# Editing a minibinder against lysozyme

The target is lysozyme, an enzyme that cuts bacterial cell walls.

Target sequence: MNIVDLIALFEGYRARAYHCSEGYPTIGYGKKLGPKGAPLDFYQLEVSERVAKFWLEEDIRELAPVANTLCPGLDGVRHGALISMVYQMGERGVKKFKKMLSALAAGDWQRAHDEALDSVWANQTPHRAQKTAIMLLTGEWPA

The site combines an exposed, loop-rich stretch with a neighboring helix that carries aromatic and acidic side chains. A 64-residue minibinder meets it with a strand and two helices.

Starting binder: MKKYFIFLKITDEASAEELQKIRDFLKSLSKSENEKEVLEKMAEFNEKVSSKSKDGFSFSFKRE

Predicted starting complex, target first:
Amino acid sequence: MNIVDLIALFEGYRARAYHCSEGYPTIGYGKKLGPKGAPLDFYQLEVSERVAKFWLEEDIRELAPVANTLCPGLDGVRHGALISMVYQMGERGVKKFKKMLSALAAGDWQRAHDEALDSVWANQTPHRAQKTAIMLLTGEWPA
Amino acid sequence: MKKYFIFLKITDEASAEELQKIRDFLKSLSKSENEKEVLEKMAEFNEKVSSKSKDGFSFSFKRE
């Protein structure tokens, strides 16, 4: 498994615009289209899974260096966990996880796991947060 | 009340360059804070693409 496949699984594919759980117009593999509450009628488009996947790959490629600046020197799995978090909540959102990031920098994997789950994010998306936190703990892709 | 929308169709012949152009546009839209910004960016993109040939996608922006 790789980070592209993981994020595709977490986000799911939709060919047409929809409102995500937070009310943002969204398409493809979780790609936001505008501000919260924007009418879906603005977005009369359809994207194939192939095109959505191409855009996802390009988005992830751009986020990889962002995740590396948040915590340099991580293995591929833990780096991927940070990429997934940045994709979901943005760089600014992940920067708020100061104790998690400090734990990652120290190689304290158990604490990184615990601090990731001690969050509003984990309450709002518990399944995704649990899988992500286990990646931080074990350095293994989810089963 | 006036309504604005885009119509975007992407064909199988769309090149990587065309897909990146559309991606950049959608990324710009996603950063909009309100409907006015969304509409301004849609109008700007519409003007940009209407002046060039497009083989891999069709785009139109309507105001009602």
């Amino acid at each position: 498994m790789n980070i592209v496949d993981l994020i595709a699984l977490f986000e799911g594919y939709r060919a047409r615009a929809y409102h995500c759980s937070e009310g943002y117009p969204t398409i493809g593999y979780g790609k936001k289209l505008g501000p919260k509450g924007a009418p879906l009628d603005f977005y009369q488009l359809e994207v194939s899974e192939r095109v959505a996947k191409f855009w996802l790959e390009e988005d992830i490629r751009e986020l990889a260096p962002v995740a590396n600046t948040l915590c340099p020197g991580l293995d591929g799995v833990r780096h991927g966990a940070l990429i997934s978090m940045v994709y979901q909540m943005g760089e600014r959102g992940v920067k708020k996880f100061k104790k998690m990031l400090s734990a990652l920098a120290a190689g304290d994997w158990q604490r990184a796991h615990d601090e990731a789950l001690d969050s509003v994010w984990a309450n709002q998306t518990p399944h995704r947060a649990q899988k992500t936190a286990i990646m931080l703990l074990t350095g293994e892709w989810p089963a | 009340m006036k309504k604005y929308f885009i119509f975007l169709k992407i064909t199988d012949e769309a090149s990587a360059e065309e897909l990146q152009k559309i991606r950049d546009f959608l990324k710009s839209l996603s950063k909009s804070e309100n409907e006015k910004e969304v509409l301004e960016k849609m109008a700007e993109f519409n003007e940009k693409v209407s002046s060039k040939s497009k083989d891999g996608f069709s785009f139109s922006f309507k105001r009602e």

All structures and outcomes here come from computer prediction rather than measurement, and real binding may differ. Every edit is to the binder, and each variant is built on the best design so far.

## 1. F5K + F7E + L19H

On the binder's strand, F5 touches target F42 and F7 touches target Q44. In the first helix, L19 lies against target V51 and F54. Predicted binding shows a large loss relative to the starting design.

K5 touches target Q44 instead, E7 only grazes it, and H19 keeps the leucine's partners. Replacing hydrophobic side chains with polar ones probably costs nonpolar burial, though no single edit can be blamed.

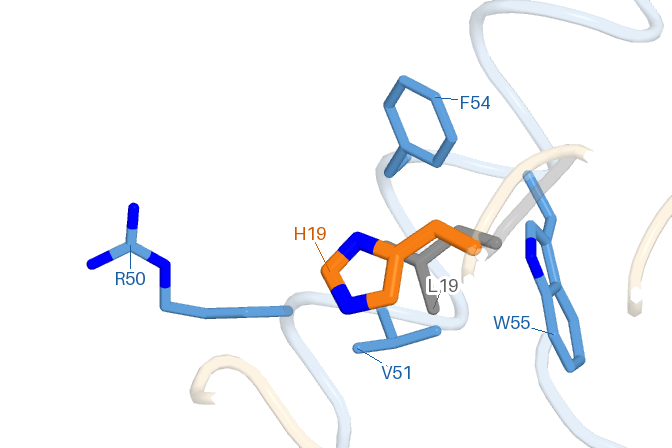
L19H beside target V51, F54 and W55, with the old side chain in gray, the new one in orange and target residues in blue. Each close-up shows one of several predicted models, with close polar atoms joined by dashes; only those that persist from model to model count as bonds in the text.

## 2. I6M

Strand residue I6 forms backbone hydrogen bonds with target F42 and Q44. I6M likely makes the binder tighter, and it is carried forward.

M6 makes the same bonds, so the contacts do not explain the gain.

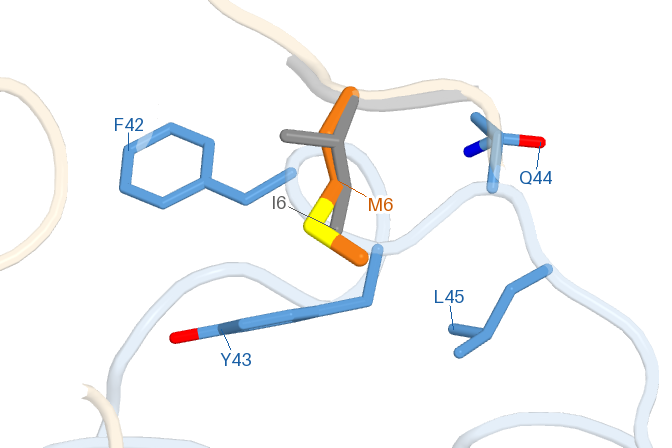
I6M with target F42, Y43, Q44 and L45.

## 3. E35F

E35, in the binder's second helix, rests against target F42. The variant's predicted affinity increases, and E35F joins I6M in the best design so far.

F35 touches both P39 and F42 of the target. Binder M6 now also reaches target F42, while binder M42 leaves target Y43. An aromatic ring plausibly suits this proline and phenylalanine surface better than a carboxylate, which prefers water.

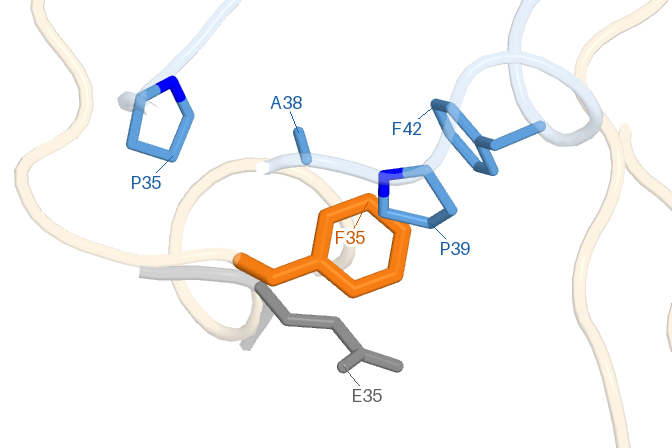
E35F with target P35, A38, P39 and F42.

## 4. F35D

The binder's new F35 covers target P39 and F42. Set against the best design so far, F35D is a weaker binder in the model.

D35 makes no lasting contact, and binder L39 loses target F42 too. Short, charged aspartate seems unable to cover the patch, supporting the case for a large nonpolar residue here.

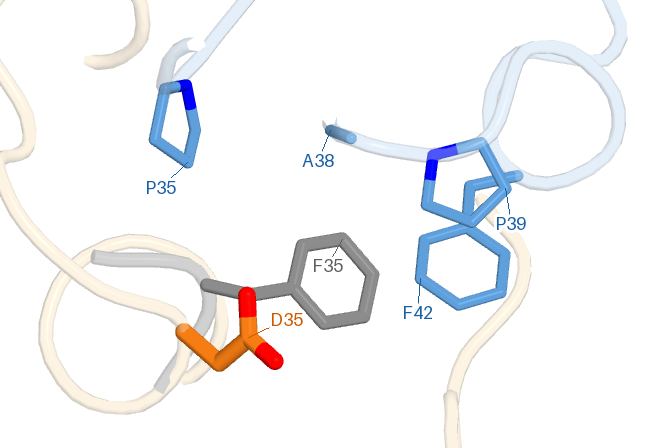
F35D with target P35, A38, P39 and F42.

## 5. Y4F + L8M + R23I

On the strand, Y4 touches target F42, while L8 touches target L45 and bonds to the backbone of target Q44. In the first helix, R23 lies along target W55 and E58 and forms salt bridges with target D59 and E62. The modelled variant looks like a much worse binder.

F4 and M8 keep their partners, and the strand gains backbone bonds to target E46 and S48. However, I23 touches only target F54 and W55, and binder I10 loses W55. Abandoning polar contacts with the acidic patch may contribute, but the edits cannot be separated.

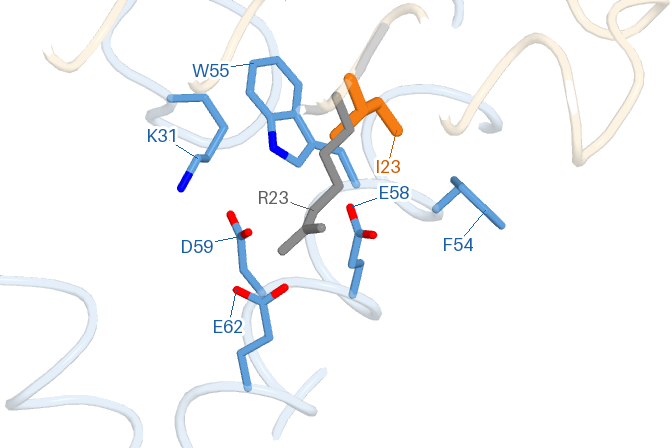
R23I with target K31, W55, E58, D59 and E62.

## 6. L26I + E33R + V38A

First-helix L26 contacts target K31, L33 and W55. Loop residue E33 brushes target P35, and second-helix V38 sits against target P35 and F42. Were the binder to take on these edits, the expected result would be a loss of binding.

I26 and R33 keep the same partners, but A38 only skims target P35. Alanine may be too small for the space, although it is not tested alone.

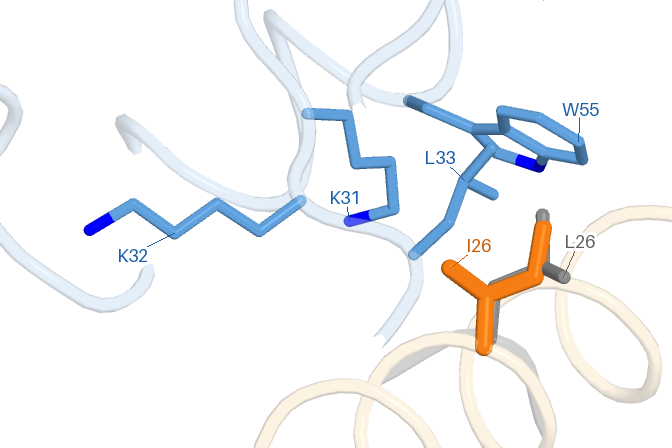
L26I with target K31, K32, L33 and W55.

## 7. L8R

Binder L8 pairs with the backbone of target Q44 and sets its side chain against target L45. For L8R, the computed result is a large loss of binding.

R8 gives up target L45, and binder M6 and V38 lose target F42. New backbone bonds to target E46 and S48 do not compensate. A charged side chain probably disrupts the hydrophobic packing beside the strand.

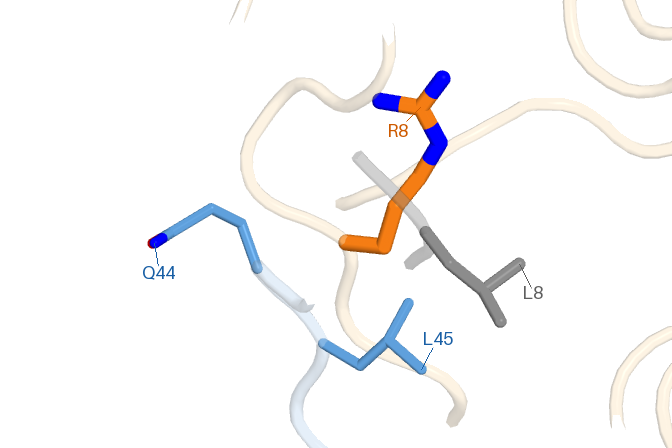
L8R with target Q44 and L45.

## 8. L19I + K27E + L29Q

In the first helix, L19 touches target V51 and F54, K27 forms a salt bridge with target E62, and L29 grazes target L33 and G34. These edits likely make the binder neither tighter nor looser, and they are not kept.

I19 and Q29 retain those contacts. E27 pairs with target K31 instead, while sitting near the target's acidic D59 and E62. The new attraction may offset the repulsion and the lost bridge.

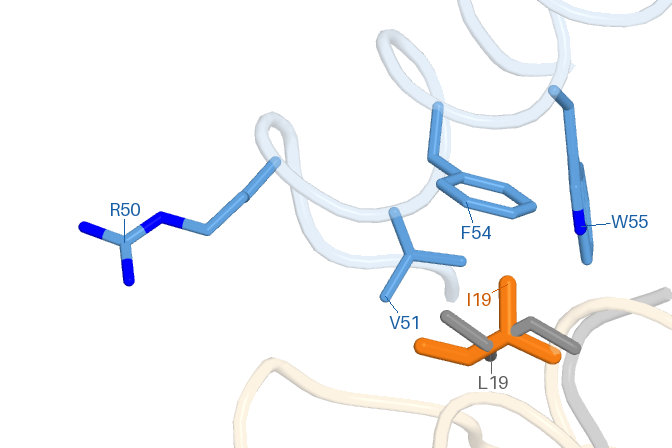
L19I with target R50, V51, F54 and W55.

## 9. Y4I + F7Q + L19I

Strand residues Y4 and F7 touch target F42 and Q44 respectively, and helical L19 meets target V51 and F54. The variant's predicted affinity decreases.

Each replacement keeps its partners, so the contacts offer little explanation. L19I also appears in the preceding neutral variant, which tentatively points to the loss of the strand's aromatic rings.

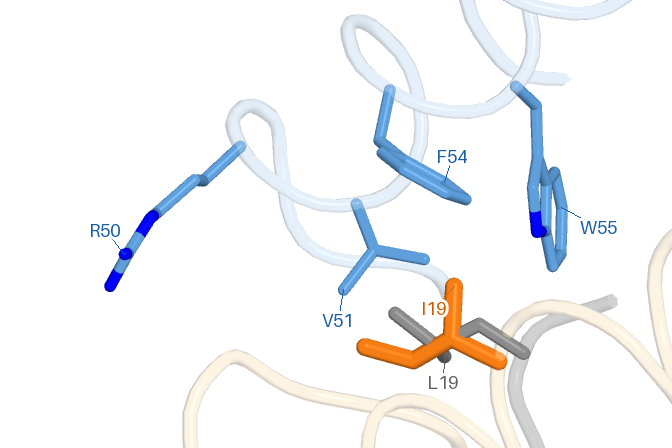
L19I with target R50, V51, F54 and W55.

## 10. A16V

A16, early in the binder's first helix, touches target F54. In the model, A16V is equivalent to the best design so far, which stays unchanged.

V16 touches the same ring. Its extra bulk seems tolerated without adding useful burial.

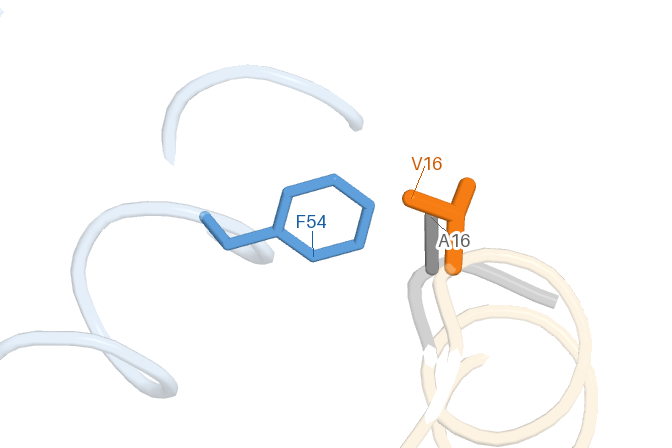
A16V with target F54.

## 11. I10R

Strand residue I10 nestles against target V51 and W55. I10R looks like a far worse binder in the prediction.

R10 finds no stable partner, and binder M6 loses its backbone bonds to target F42 and Q44. Placing a charge on this hydrophobic surface probably unseats the strand well beyond the edited position.

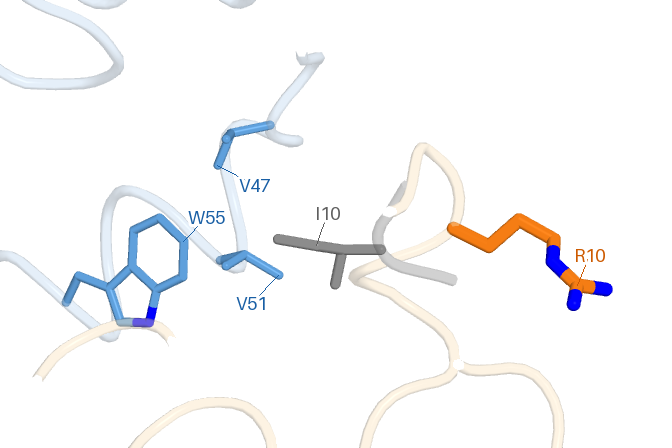
I10R with target V47, V51 and W55.

## 12. V38P

V38, in the second helix, contacts target P35 and F42. With V38P, the expected result is a loss of binding.

P38 makes no persistent contact. Binder M6 and L39 lose target F42, and binder F35 loses target P39. Proline lacks the amide hydrogen that helical bonding needs, so it may distort this helix and displace its neighbors.

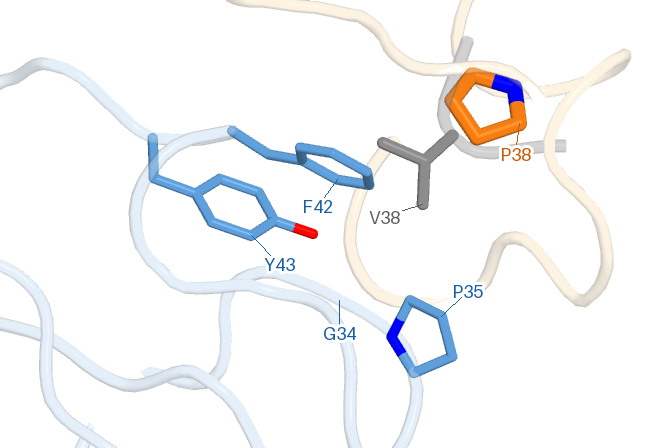
V38P with target G34, P35, F42 and Y43.

## 13. L8P + L26D + L29M

Strand residue L8 engages target Q44 and L45. In the first helix, L26 touches target K31, L33 and W55, and L29 brushes target L33 and G34. Predicted binding falls far below that of the best design so far.

The model cannot place this binder reliably, so its contacts are unknown. Proline is generally poor for strand pairing, and aspartate for hydrophobic packing, so either could contribute.

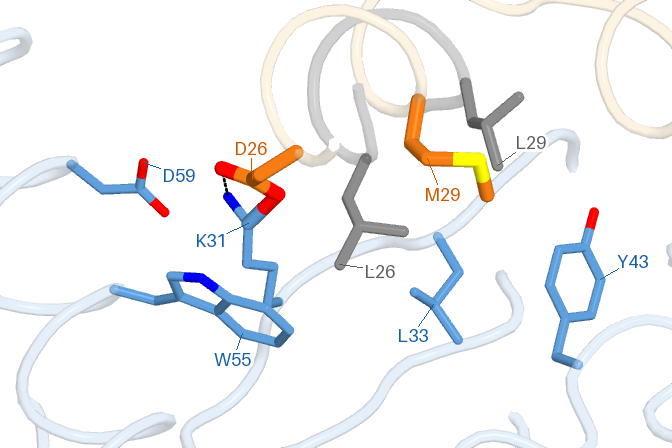
L26D and L29M with target K31, L33, Y43, W55 and D59.

## 14. M6L

Binder M6 bonds to the backbone of target F42 and Q44 and leans on F42. M6L likely makes the binder looser.

L6 keeps these contacts, leaving the loss unexplained. Since methionine also outperforms isoleucine, its flexible, unbranched chain may simply fit better.

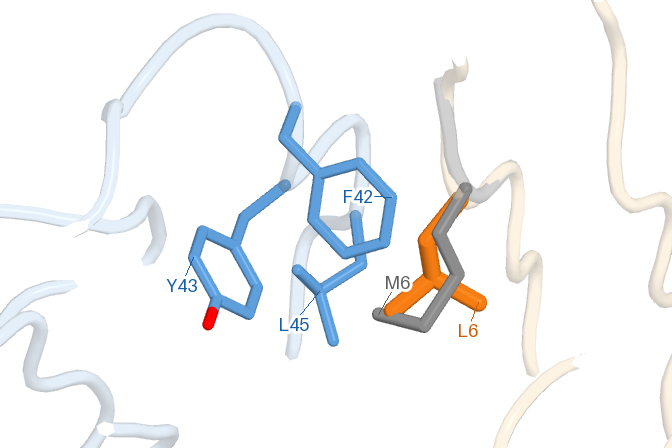
M6L with target F42, Y43 and L45.

## 15. L8I + L39I + S53K

Strand residue L8 engages target Q44 and L45, second-helix L39 touches target F42, and loop residue S53 has no regular target partner. The variant's predicted affinity increases, and all three edits are carried forward.

I8 and I39 keep their partners, and K53 remains unengaged. Binder M6 gains target Y43, and binder S30 gains target L33. The interface may settle more snugly, and isoleucine generally favors strands, but no edit can be credited alone.

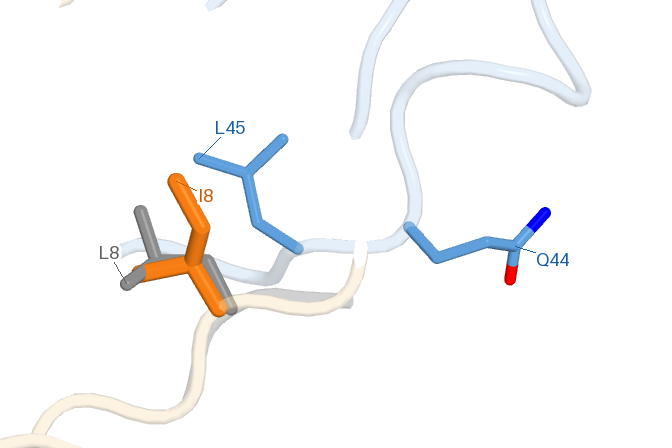
L8I with target Q44 and L45.

## 16. Y4F

Strand residue Y4 rests on target F42. Set against the best design so far, Y4F is predicted to be a weaker binder.

F4 only grazes target D41 and F42. Binder K3 loses its salt bridge to target D41, and binder M6 and V38 lose target F42. The tyrosine hydroxyl may help position this end of the strand.

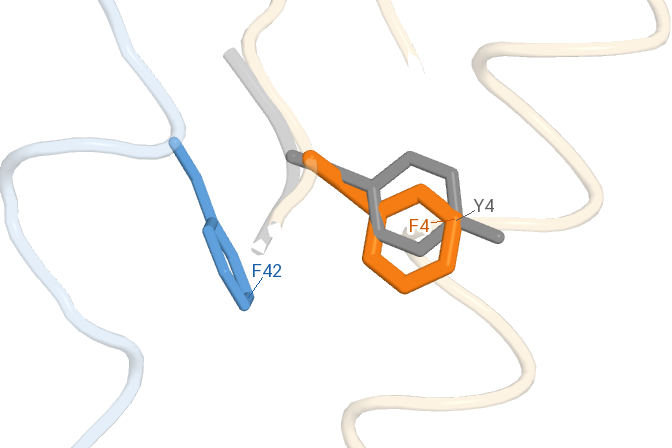
Y4F with target F42.

## 17. I22L

I22, in the first helix, lies against target W55. The modelled variant looks like neither a better nor a worse binder, and I22 stays.

L22 preserves the contact, suggesting that the tryptophan accepts either shape of aliphatic side chain.

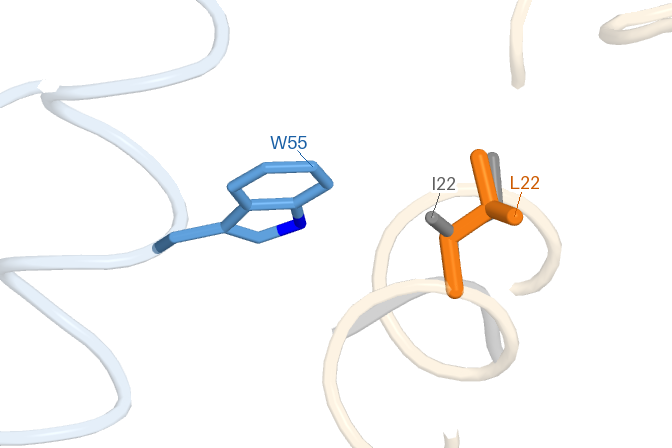
I22L with target W55.

## 18. R23N

First-helix R23 touches target W55 and E58 and bridges to target D59 and E62, but sits near the target's positive K31. Were the binder to take on R23N, no change in binding would be expected, so R23 stays.

N23 hydrogen-bonds to target K31, E58 and D59 and still touches W55. These bonds, with relief from charge repulsion, may make up for the salt bridges. The isoleucine tried earlier offers no such polar side chain.

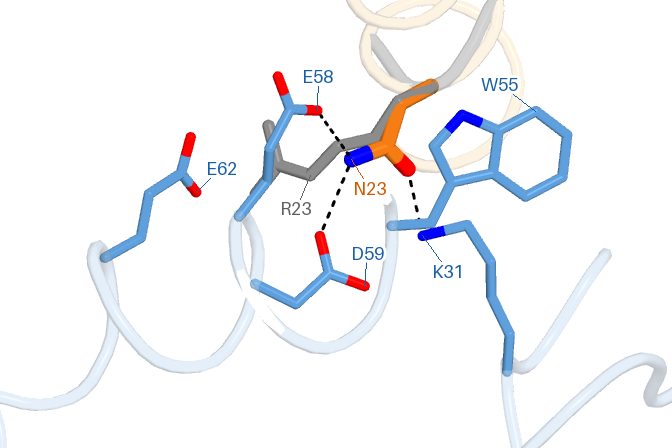
R23N with target K31, W55, E58, D59 and E62.

## 19. V38L

Second-helix V38 fits against target P35 and F42. For V38L, the computed result is a loss of binding, and V38 stays.

L38 keeps both partners, but binder M6 and M42 lose target F42, and binder K3 loses its salt bridge to target D41. Leucine may crowd its neighbors. With alanine and proline also appearing in less favored variants, valine seems the best fit of those tried.

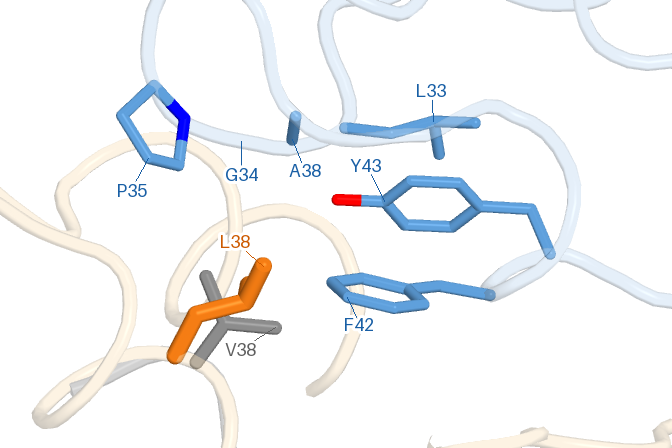
V38L with target P35, A38, F42 and Y43.

## What this target wants from a binder

The best design overall is variant 15, carrying I6M + L8I + E35F + L39I + S53K. It is predicted to bind far better than the starting design, with a confidently modelled interface.

Final binder: MKKYFMFIKITDEASAEELQKIRDFLKSLSKSENFKEVIEKMAEFNEKVSSKKKDGFSFSFKRE

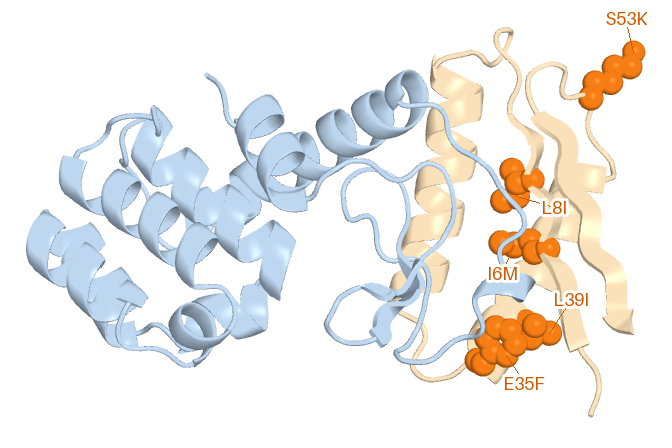
The final complex, with the target in pale blue, the binder in pale orange and side chains that differ from the start as orange spheres.

The predictions favor a binder strand that pairs with the backbone of target F42 and Q44. They prefer methionine at binder position 6 and aliphatic residues at 8 and 10, facing target L45, V51 and W55.

Around target F42, they favor a closely fitted cluster of binder Y4, M6, F35, V38, I39 and M42. Position 35 does best with an aromatic ring, and even conservative swaps at 4, 6 and 38 lower predicted binding.

The binder's first helix appears more tolerant. The favored design covers target V51, F54 and W55 with nonpolar residues at 16, 19, 22 and 26, and meets the acidic patch with R23 and K27, though asparagine serves equally at 23.

The predictions argue against arginine at binder positions 8 and 10, acids at 35 and proline at 38. Extra backbone hydrogen bonds do not rescue the variants that give up hydrophobic packing.